# Mutating a nanobody against ribosomal RNA large subunit methyltransferase H

Our target was ribosomal RNA large subunit methyltransferase H from the Terrabacteria group.

Target sequence: MKIKIICVGYLKQKPLNDLIADYKKQIKDITILEIPDEKELQGMKKEGEQILNKISKDEYVIALAIEGKKMTSEAFASVLDKVTTFQTPQITFIIGGSFGLSDEVKERSNMLLSFSDFTFPHQLMRLMLIEQIYRAISILKNHPYHK

Starting nanobody, numbered sequentially along the chain: QVQLQESGGGLVAAGGSLRLSCAASGNTIGIFLTGWYRQAPGKERELVASIEFLGSTNYADSVKGRFTISRDNAKNTVYLAMASLKPEDTAVYYCAAATILYGGLDPRDPSTYKYWGQGTQVTVSS

Folding the sequences together gives this model.
Amino acid sequence: MKIKIICVGYLKQKPLNDLIADYKKQIKDITILEIPDEKELQGMKKEGEQILNKISKDEYVIALAIEGKKMTSEAFASVLDKVTTFQTPQITFIIGGSFGLSDEVKERSNMLLSFSDFTFPHQLMRLMLIEQIYRAISILKNHPYHK
Amino acid sequence: QVQLQESGGGLVAAGGSLRLSCAASGNTIGIFLTGWYRQAPGKERELVASIEFLGSTNYADSVKGRFTISRDNAKNTVYLAMASLKPEDTAVYYCAAATILYGGLDPRDPSTYKYWGQGTQVTVSS
């Protein structure tokens, strides 16, 4: 299982960076890539092109989006397990910028995922995503982190 | 970029059995839902059975208990085992696949499925 997270924007808040780093070091084969955020809505297409340049055709792509599928942590773990067993070892997550994700990025995606009907800052979404990835791996290893 | 190929159709006597196969090829990464549809002359396509990547199945009431959908993930192949066939099961059977999972998908809606096979004829003689 190889995990890549593509994030629009640079995370500058030290407490969030420290928490993300703590989870990251506990996850084997994880990479986090940051893409420059655009200041205006017109730049969303440029963001999309930069995101797509980091993705090969043989990756399973999960984009975080409001219209995404909601699921339990157990169902999420099952998706990661079955995809990496039967389809591809590379799972790539995408977190968009302030204006969301371009249509081209969503069309490339294999799955749109939603955590909640709430709106969250994308920096906080980054922390929540890595925690849920760690939780999914813990479920698959039968580790007591997930009760 | 996904190609679906049905096989196993044909002519069978009432009470008989057939097994349809749907082999997926091309870029099959991300297929999360595969369905069997059928269309009799003068009727709309209807869902017969569907299977999700995680294993959940759904059946039309008219085939429940007689038909079984199954999946071989290693071969990217979905099967429809049809038993106790009736003349009313006579139709062209289509395999269909959906590749983008998002909230609110309905397996009974044909627009859910981006890819369709050419169809295979099943004819049940009385």

Everything said here about structures and binding comes from computational prediction, not from measurement.

## 1. Ile100 to Lys

We began in CDR3, where Ile100 rested against the target's Glu107. Introduced into the starting nanobody, Ile100 to Lys produced a predicted gain in binding. Lysine kept that contact and added hydrogen bonds to the target backbone at Lys106, Glu107 and Ser109, probably because its amine could reach exposed carbonyls. This became our working design.

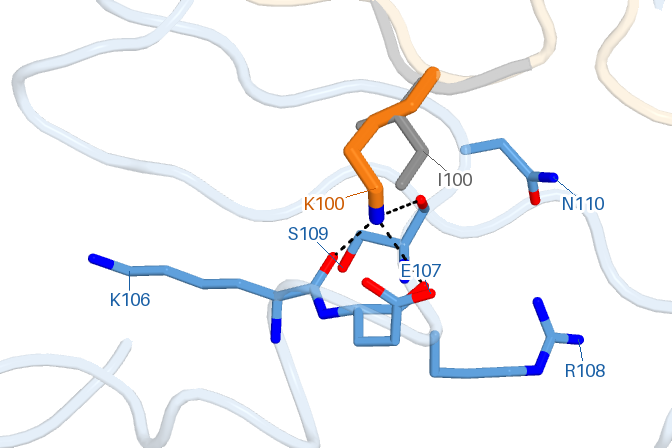
Ile100 to Lys beside target residues Lys106 to Asn110, with the old side chain gray, the new one orange and the target blue. Dashes in these pictures mark polar contacts in a single prediction; the description keeps to bonds found in a majority of the models.

## 2. Phe53 to Tyr

In CDR2, Phe53 lay against the target's Lys82, Val83 and Gln87. The complex with Phe53 to Tyr was predicted to be less tight than the working design's. Tyrosine hydrogen-bonded to the Lys82 backbone but left Val83 and Gln87, apparently a poor trade.

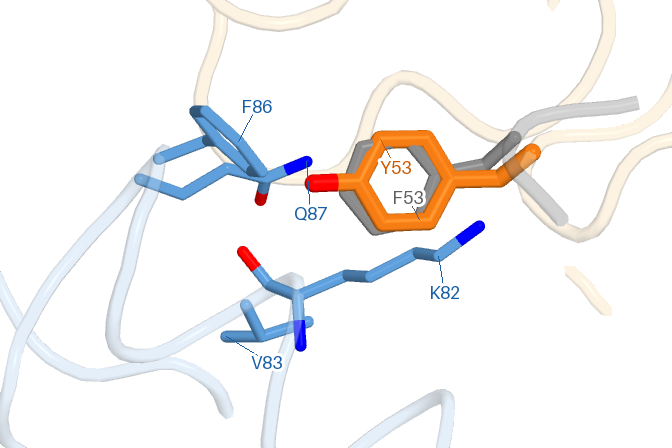
Phe53 to Tyr near the target's Lys82, Val83, Phe86 and Gln87.

## 3. Ile29 to Gln and Thr99 to Gln

Ile29, in CDR1, touched the target's Asp58, Tyr60, Gln87 and Thr88, while Thr99, in CDR3, only grazed its Asn110. Against the working design, these mutations sharply lowered predicted affinity. No reliable binding arrangement emerged. Losing isoleucine's nonpolar contacts was a plausible cause, though we had changed two things at once.

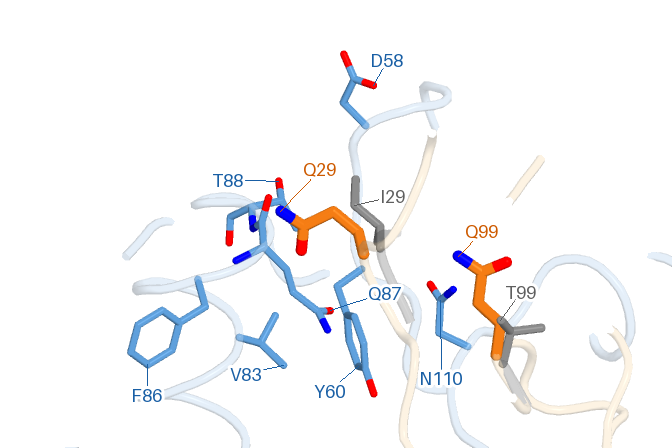
Ile29 to Gln and Thr99 to Gln, overlaid on the earlier pose near the target's Asp58, Tyr60, Gln87 and Asn110.

## 4. Tyr102 to Asn

Back in CDR3, Tyr102 leaned on the target's Leu112. Tyr102 to Asn produced a loss in predicted binding. Asparagine hardly reached the leucine, and a short polar group was presumably a poor cover for that greasy side chain.

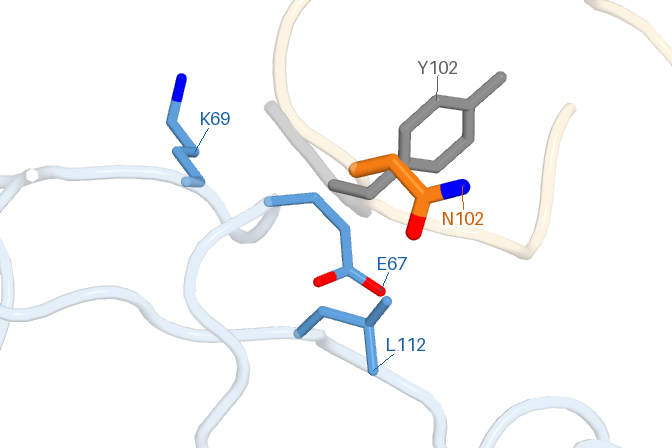
Tyr102 to Asn near the target's Glu67, Lys69 and Leu112.

## 5. Leu54 to Ile and Tyr102 to Phe

Leu54, in CDR2, sat along a target helix at Ala75, Ser78 and Val79, and Tyr102 covered the target's Leu112. The double variant was expected to bind less tightly than the working design. Phenylalanine still met Leu112, but isoleucine retained only Val79. That suggested a shape problem at 54, without clearing the other mutation.

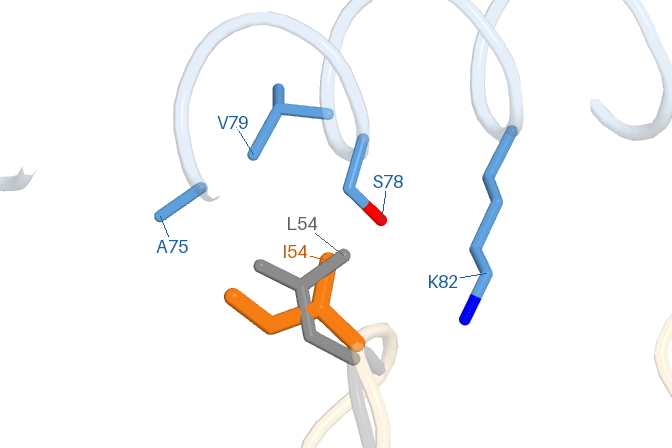
Leu54 to Ile near the target's Ala75, Ser78, Val79 and Lys82.

## 6. Leu54 to His

Now consider Leu54 alone, against those same helix residues. With the working design as baseline, Leu54 to His lowered computed affinity. Histidine reached the target's Ser78 and Val79 but not Ala75. Its flat, polar ring probably fitted the helix less snugly.

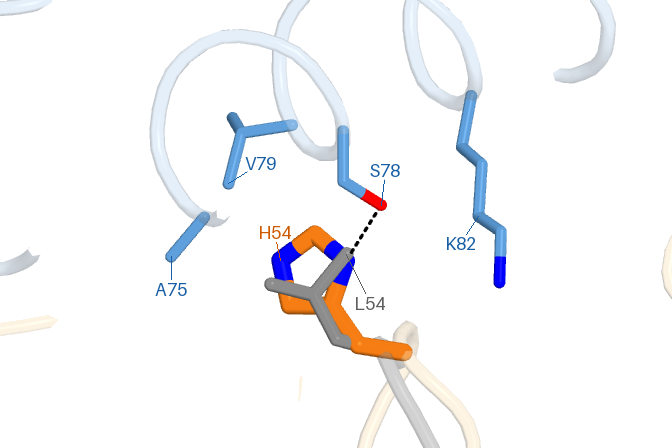
Leu54 to His near the target's Ala75, Ser78, Val79 and Lys82.

## 7. Lys100 to Tyr and Leu101 to Gly

Lys100 held its hydrogen bonds to the target backbone. Its neighbor Leu101 touched the target's Lys69 and Met111 and paired, backbone to backbone, with Asn110 and Leu112. Together, these mutations produced a large predicted loss in binding, leaving no trustworthy pose. Removing both the amine and the nonpolar side chain may have unmoored CDR3.

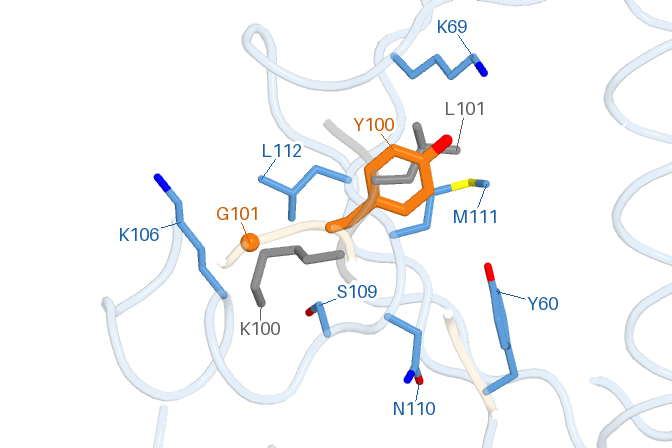
Lys100 to Tyr and Leu101 to Gly near the target's Lys69, Lys106 and Ser109 to Leu112.

## 8. Thr34 to Ile and Leu101 to Val

Thr34, in CDR1, had no consistent contact with the target, whereas Leu101 lay against the target strand carrying Met111. This variant was predicted to bind more tightly than the working design. Valine preserved all of leucine's contacts and Ile34 made no steady ones, so contacts did not explain the gain. Both new residues favor extended backbones and might have steadied the loops, but neither could be credited alone. We carried both into the working design.

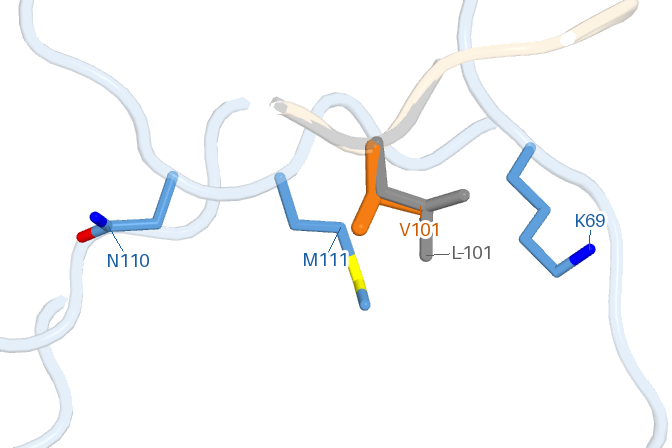
Leu101 to Val near the target's Lys69, Asn110 and Met111.

## 9. Phe53 to Glu and Gly103 to Ser

Recall that Phe53 touched the target's Lys82, Val83 and Gln87. Gly103, in CDR3, shared a backbone hydrogen bond with the target's Glu67. Relative to the working design, the pair greatly reduced predicted affinity.

Serine kept the backbone bond. Glutamate stayed against Lys82 and hydrogen-bonded to Gln87, but lost Val83. Elsewhere, our Ile29 picked up the target's Tyr60, and our Ala74 left its Phe86. Losing the ring seemed the likelier cause, although serine may have contributed.

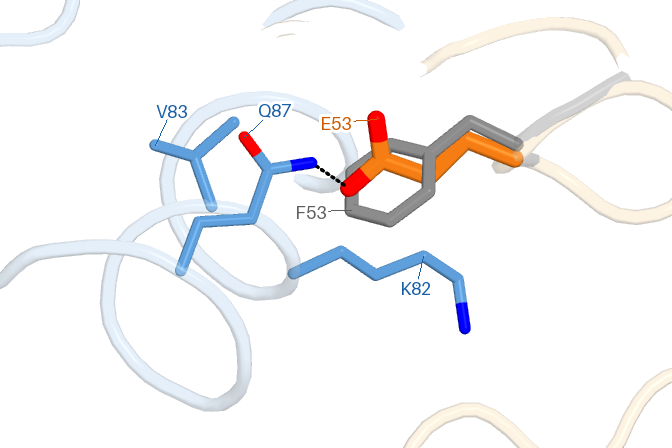
Phe53 to Glu near the target's Lys82, Val83 and Gln87.

## 10. Lys100 to Met and Val101 to Ser

Here Lys100 bonded to the target backbone, and Val101 met the target's Lys69 and Met111. The mutations brought a large loss in modelled binding. Methionine, lacking an amine, merely brushed Lys106, Ser109 and Asn110. Serine kept the backbone pairing and Met111 but lost Lys69, which formed a salt bridge with our Glu52. That bridge apparently could not offset the combined losses.

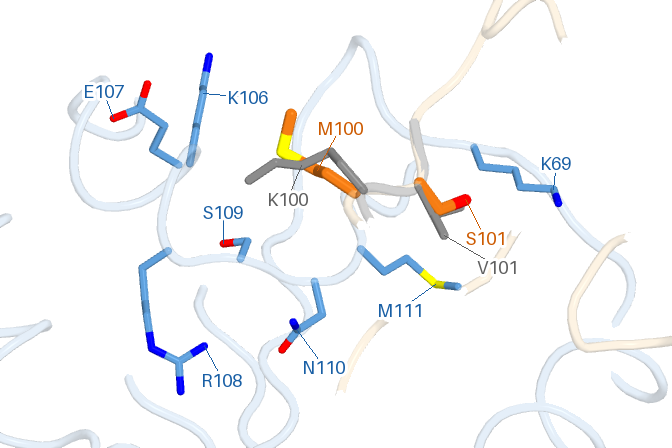
Lys100 to Met and Val101 to Ser near the target's Lys69 and Lys106 to Met111.

## 11. Ile29 to Arg

In the working design, Ile29 nestled among the target's Asp58, Gln87 and Thr88. The Ile29 to Arg variant was predicted to bind far less tightly, and no dependable pose was found. You might have expected a salt bridge to Asp58, but the site seemed to prefer a compact nonpolar group.

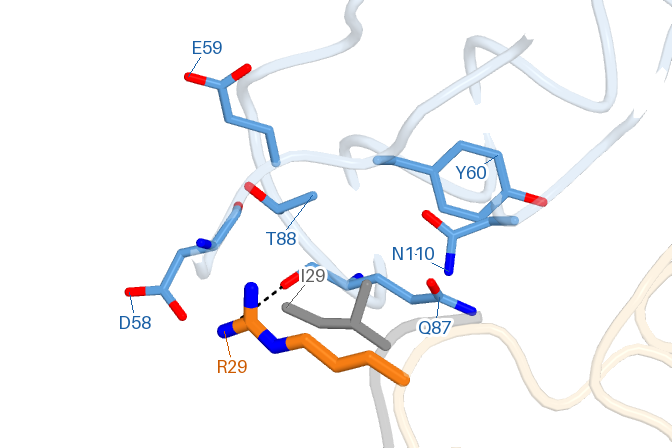
Ile29 to Arg near the target's Asp58, Tyr60, Gln87 and Thr88.

## 12. Phe32 to Gln and Thr99 to Arg

Phe32, in CDR1, only skimmed the target's Lys69, as Thr99 did its Asn110. Measured against the working design in the predictions, these mutations lowered affinity steeply, with no convincing complex. Such light contacts could not explain that. Perhaps one or both residues supported the loops' shapes.

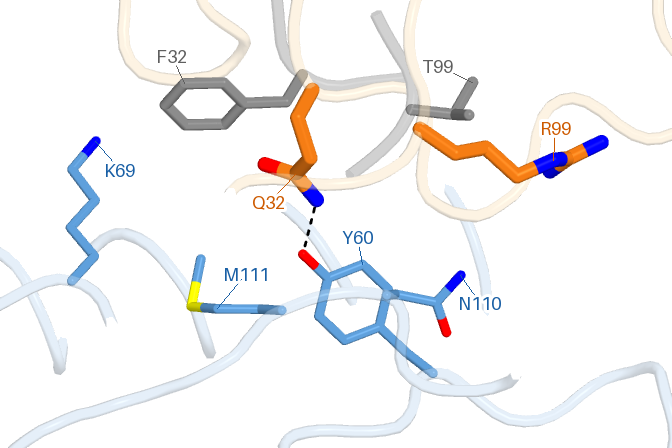
Phe32 to Gln and Thr99 to Arg near the target's Tyr60, Lys69, Asn110 and Met111.

## 13. Leu54 to Met and Tyr102 to Ala

By now Leu54 touched the target's Ser78, Val79 and Lys82, and Tyr102 still met its Leu112. These mutations produced a predicted loss in binding. Both replacements kept their partners, and our Phe53 even gained the target's Phe86. Alanine's smaller surface or methionine's flexibility could have been responsible, but the contacts did not say.

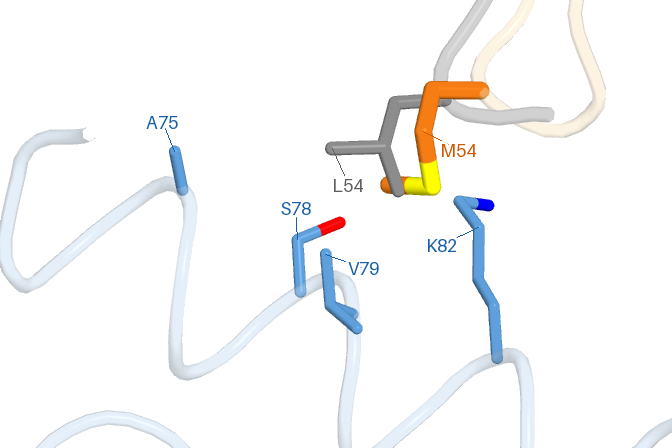
Leu54 to Met near the target's Ala75, Ser78, Val79 and Lys82.

## 14. Phe53 to Trp

We returned to Phe53 and its target partners Lys82, Val83 and Gln87. The complex with Phe53 to Trp was computed to be much weaker than the working design's. Tryptophan held Lys82 and Gln87 but exchanged Val83 for Phe86. Notice that every replacement here lost Val83, suggesting that phenylalanine's fit against it mattered.

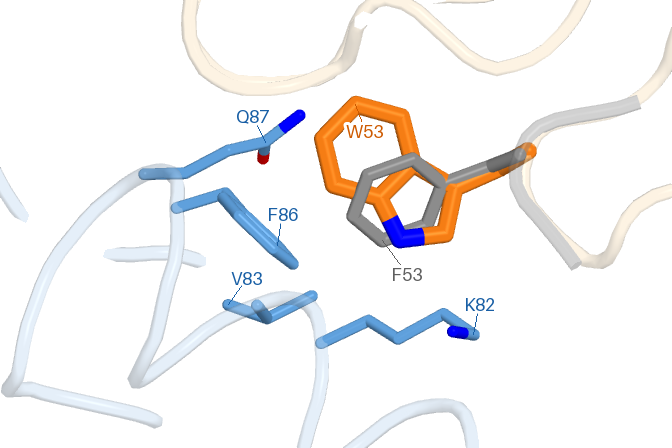
Phe53 to Trp near the target's Lys82, Val83, Phe86 and Gln87.

## 15. Ile29 to Gln and Phe32 to Arg

Within CDR1, Ile29 contacted the target's Asp58, Gln87 and Thr88, and Phe32 glanced off its Lys69. From the working design's baseline, predicted affinity fell a long way, and the nanobody could not be placed with confidence. Making two nonpolar residues polar may have disrupted both the contacts and the loop.

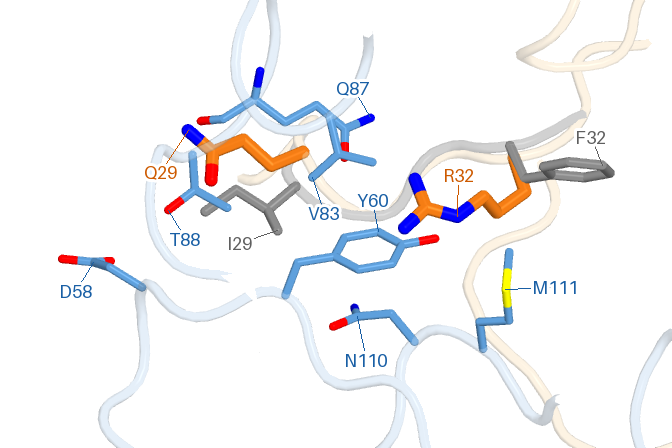
Ile29 to Gln and Phe32 to Arg, overlaid on the earlier pose near the target's Asp58, Tyr60, Gln87 and Met111.

## 16. Ile29 to Ser

Next came a small side chain in place of Ile29, between the target's Asp58, Gln87 and Thr88. Ile29 to Ser caused a large loss in predicted binding, again without a credible pose. Since small and long polar residues both fared badly, the missing nonpolar bulk was the likely problem.

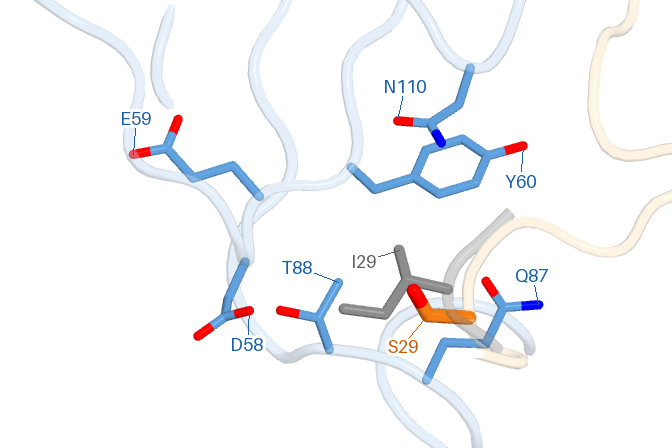
Ile29 to Ser near the target's Asp58, Tyr60, Gln87 and Thr88.

## 17. Ile29 to Leu

What about an isomer of Ile29 against those same target residues? The Ile29 to Leu variant was expected to bind less tightly than the working design, though the drop was milder than with polar residues. Leucine kept Asp58 and Thr88 but lost Gln87. Nonpolar character apparently preserved the pose, while isoleucine's branching refined the fit.

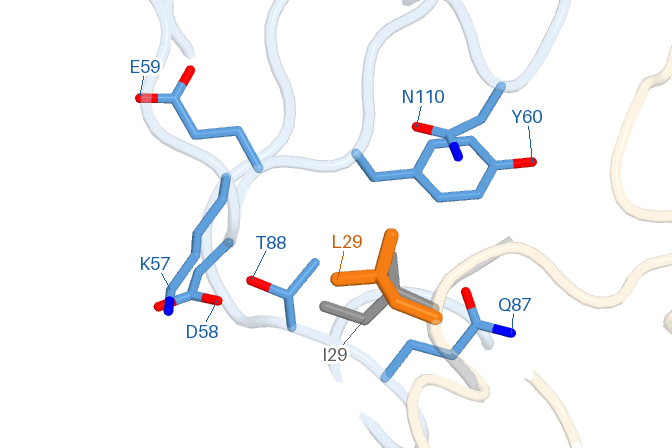
Ile29 to Leu near the target's Asp58, Tyr60, Gln87 and Thr88.

## 18. Ile31 to Met

Ile31, in CDR1, hydrogen-bonded through its backbone to the target's Gln87. Compared with the working design, Ile31 to Met greatly lowered predicted affinity.

Methionine lost that bond and spread across the target's Tyr60, Val79, Lys82, Val83 and Gln87. Our Thr28 bonded to the target's Phe86 backbone, and our Phe53 gained its Lys69 and Val79. But Ile29 came away from Asp58, Gln87 and Thr88, so the new contacts probably came at the price of dislodging CDR1.

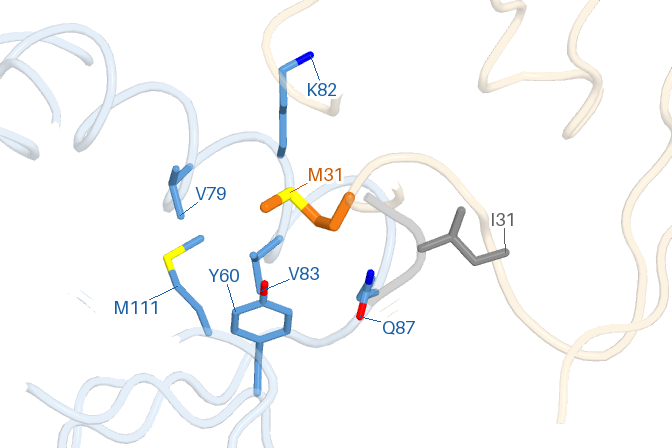
Ile31 to Met, with the old binder overlaid on the new pose, near the target's Tyr60, Val79, Lys82, Val83 and Gln87.

## What the predictions favored

The best overall was design 8, carrying Thr34 to Ile, Ile100 to Lys and Leu101 to Val. It was predicted to bind far better than the starting nanobody, with moderate confidence in its interface.

Final sequence: QVQLQESGGGLVAAGGSLRLSCAASGNTIGIFLIGWYRQAPGKERELVASIEFLGSTNYADSVKGRFTISRDNAKNTVYLAMASLKPEDTAVYYCAAATKVYGGLDPRDPSTYKYWGQGTQVTVSS

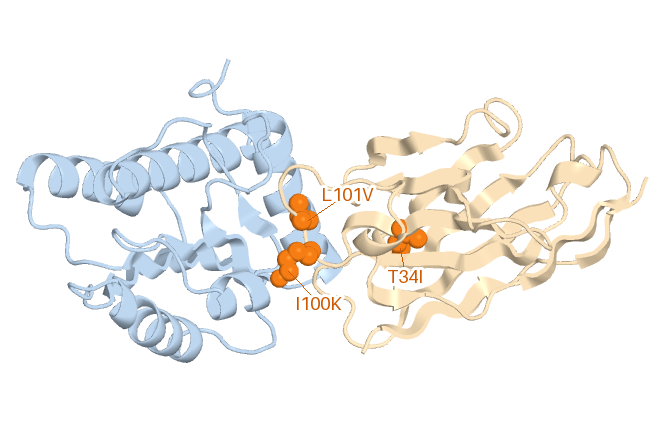
The final complex, with the target pale blue, the nanobody pale orange and side chains that differ from the start as orange spheres.

So what did this target want? In CDR3, the predictions favored lysine at 100, bonding to the target backbone at Lys106, Glu107 and Ser109. They favored a branched nonpolar residue at 101, against Lys69 and Met111, with valine doing best when accompanied by Ile34. Tyrosine at 102 covered Leu112, while the backbones of 101 and 103 paired with the target's Asn110, Leu112 and Glu67.

Elsewhere, they favored closely fitting nonpolar side chains: isoleucine at 29 beside the target's Asp58, Gln87 and Thr88, phenylalanine at 53 against Val83, and leucine at 54 along the helix. The backbones of our Gly30 and Ile31 bonded to Gln87, and framework residues Asn73 and Ala74 rested on Phe86.

The predictions argued against polar residues at 29, larger rings at 53, methionine at 31 and asparagine at 102. They also urged caution with Phe32 and Thr99, although these were only mutated in pairs. New contacts were generally a poor bargain when they displaced the ones already there.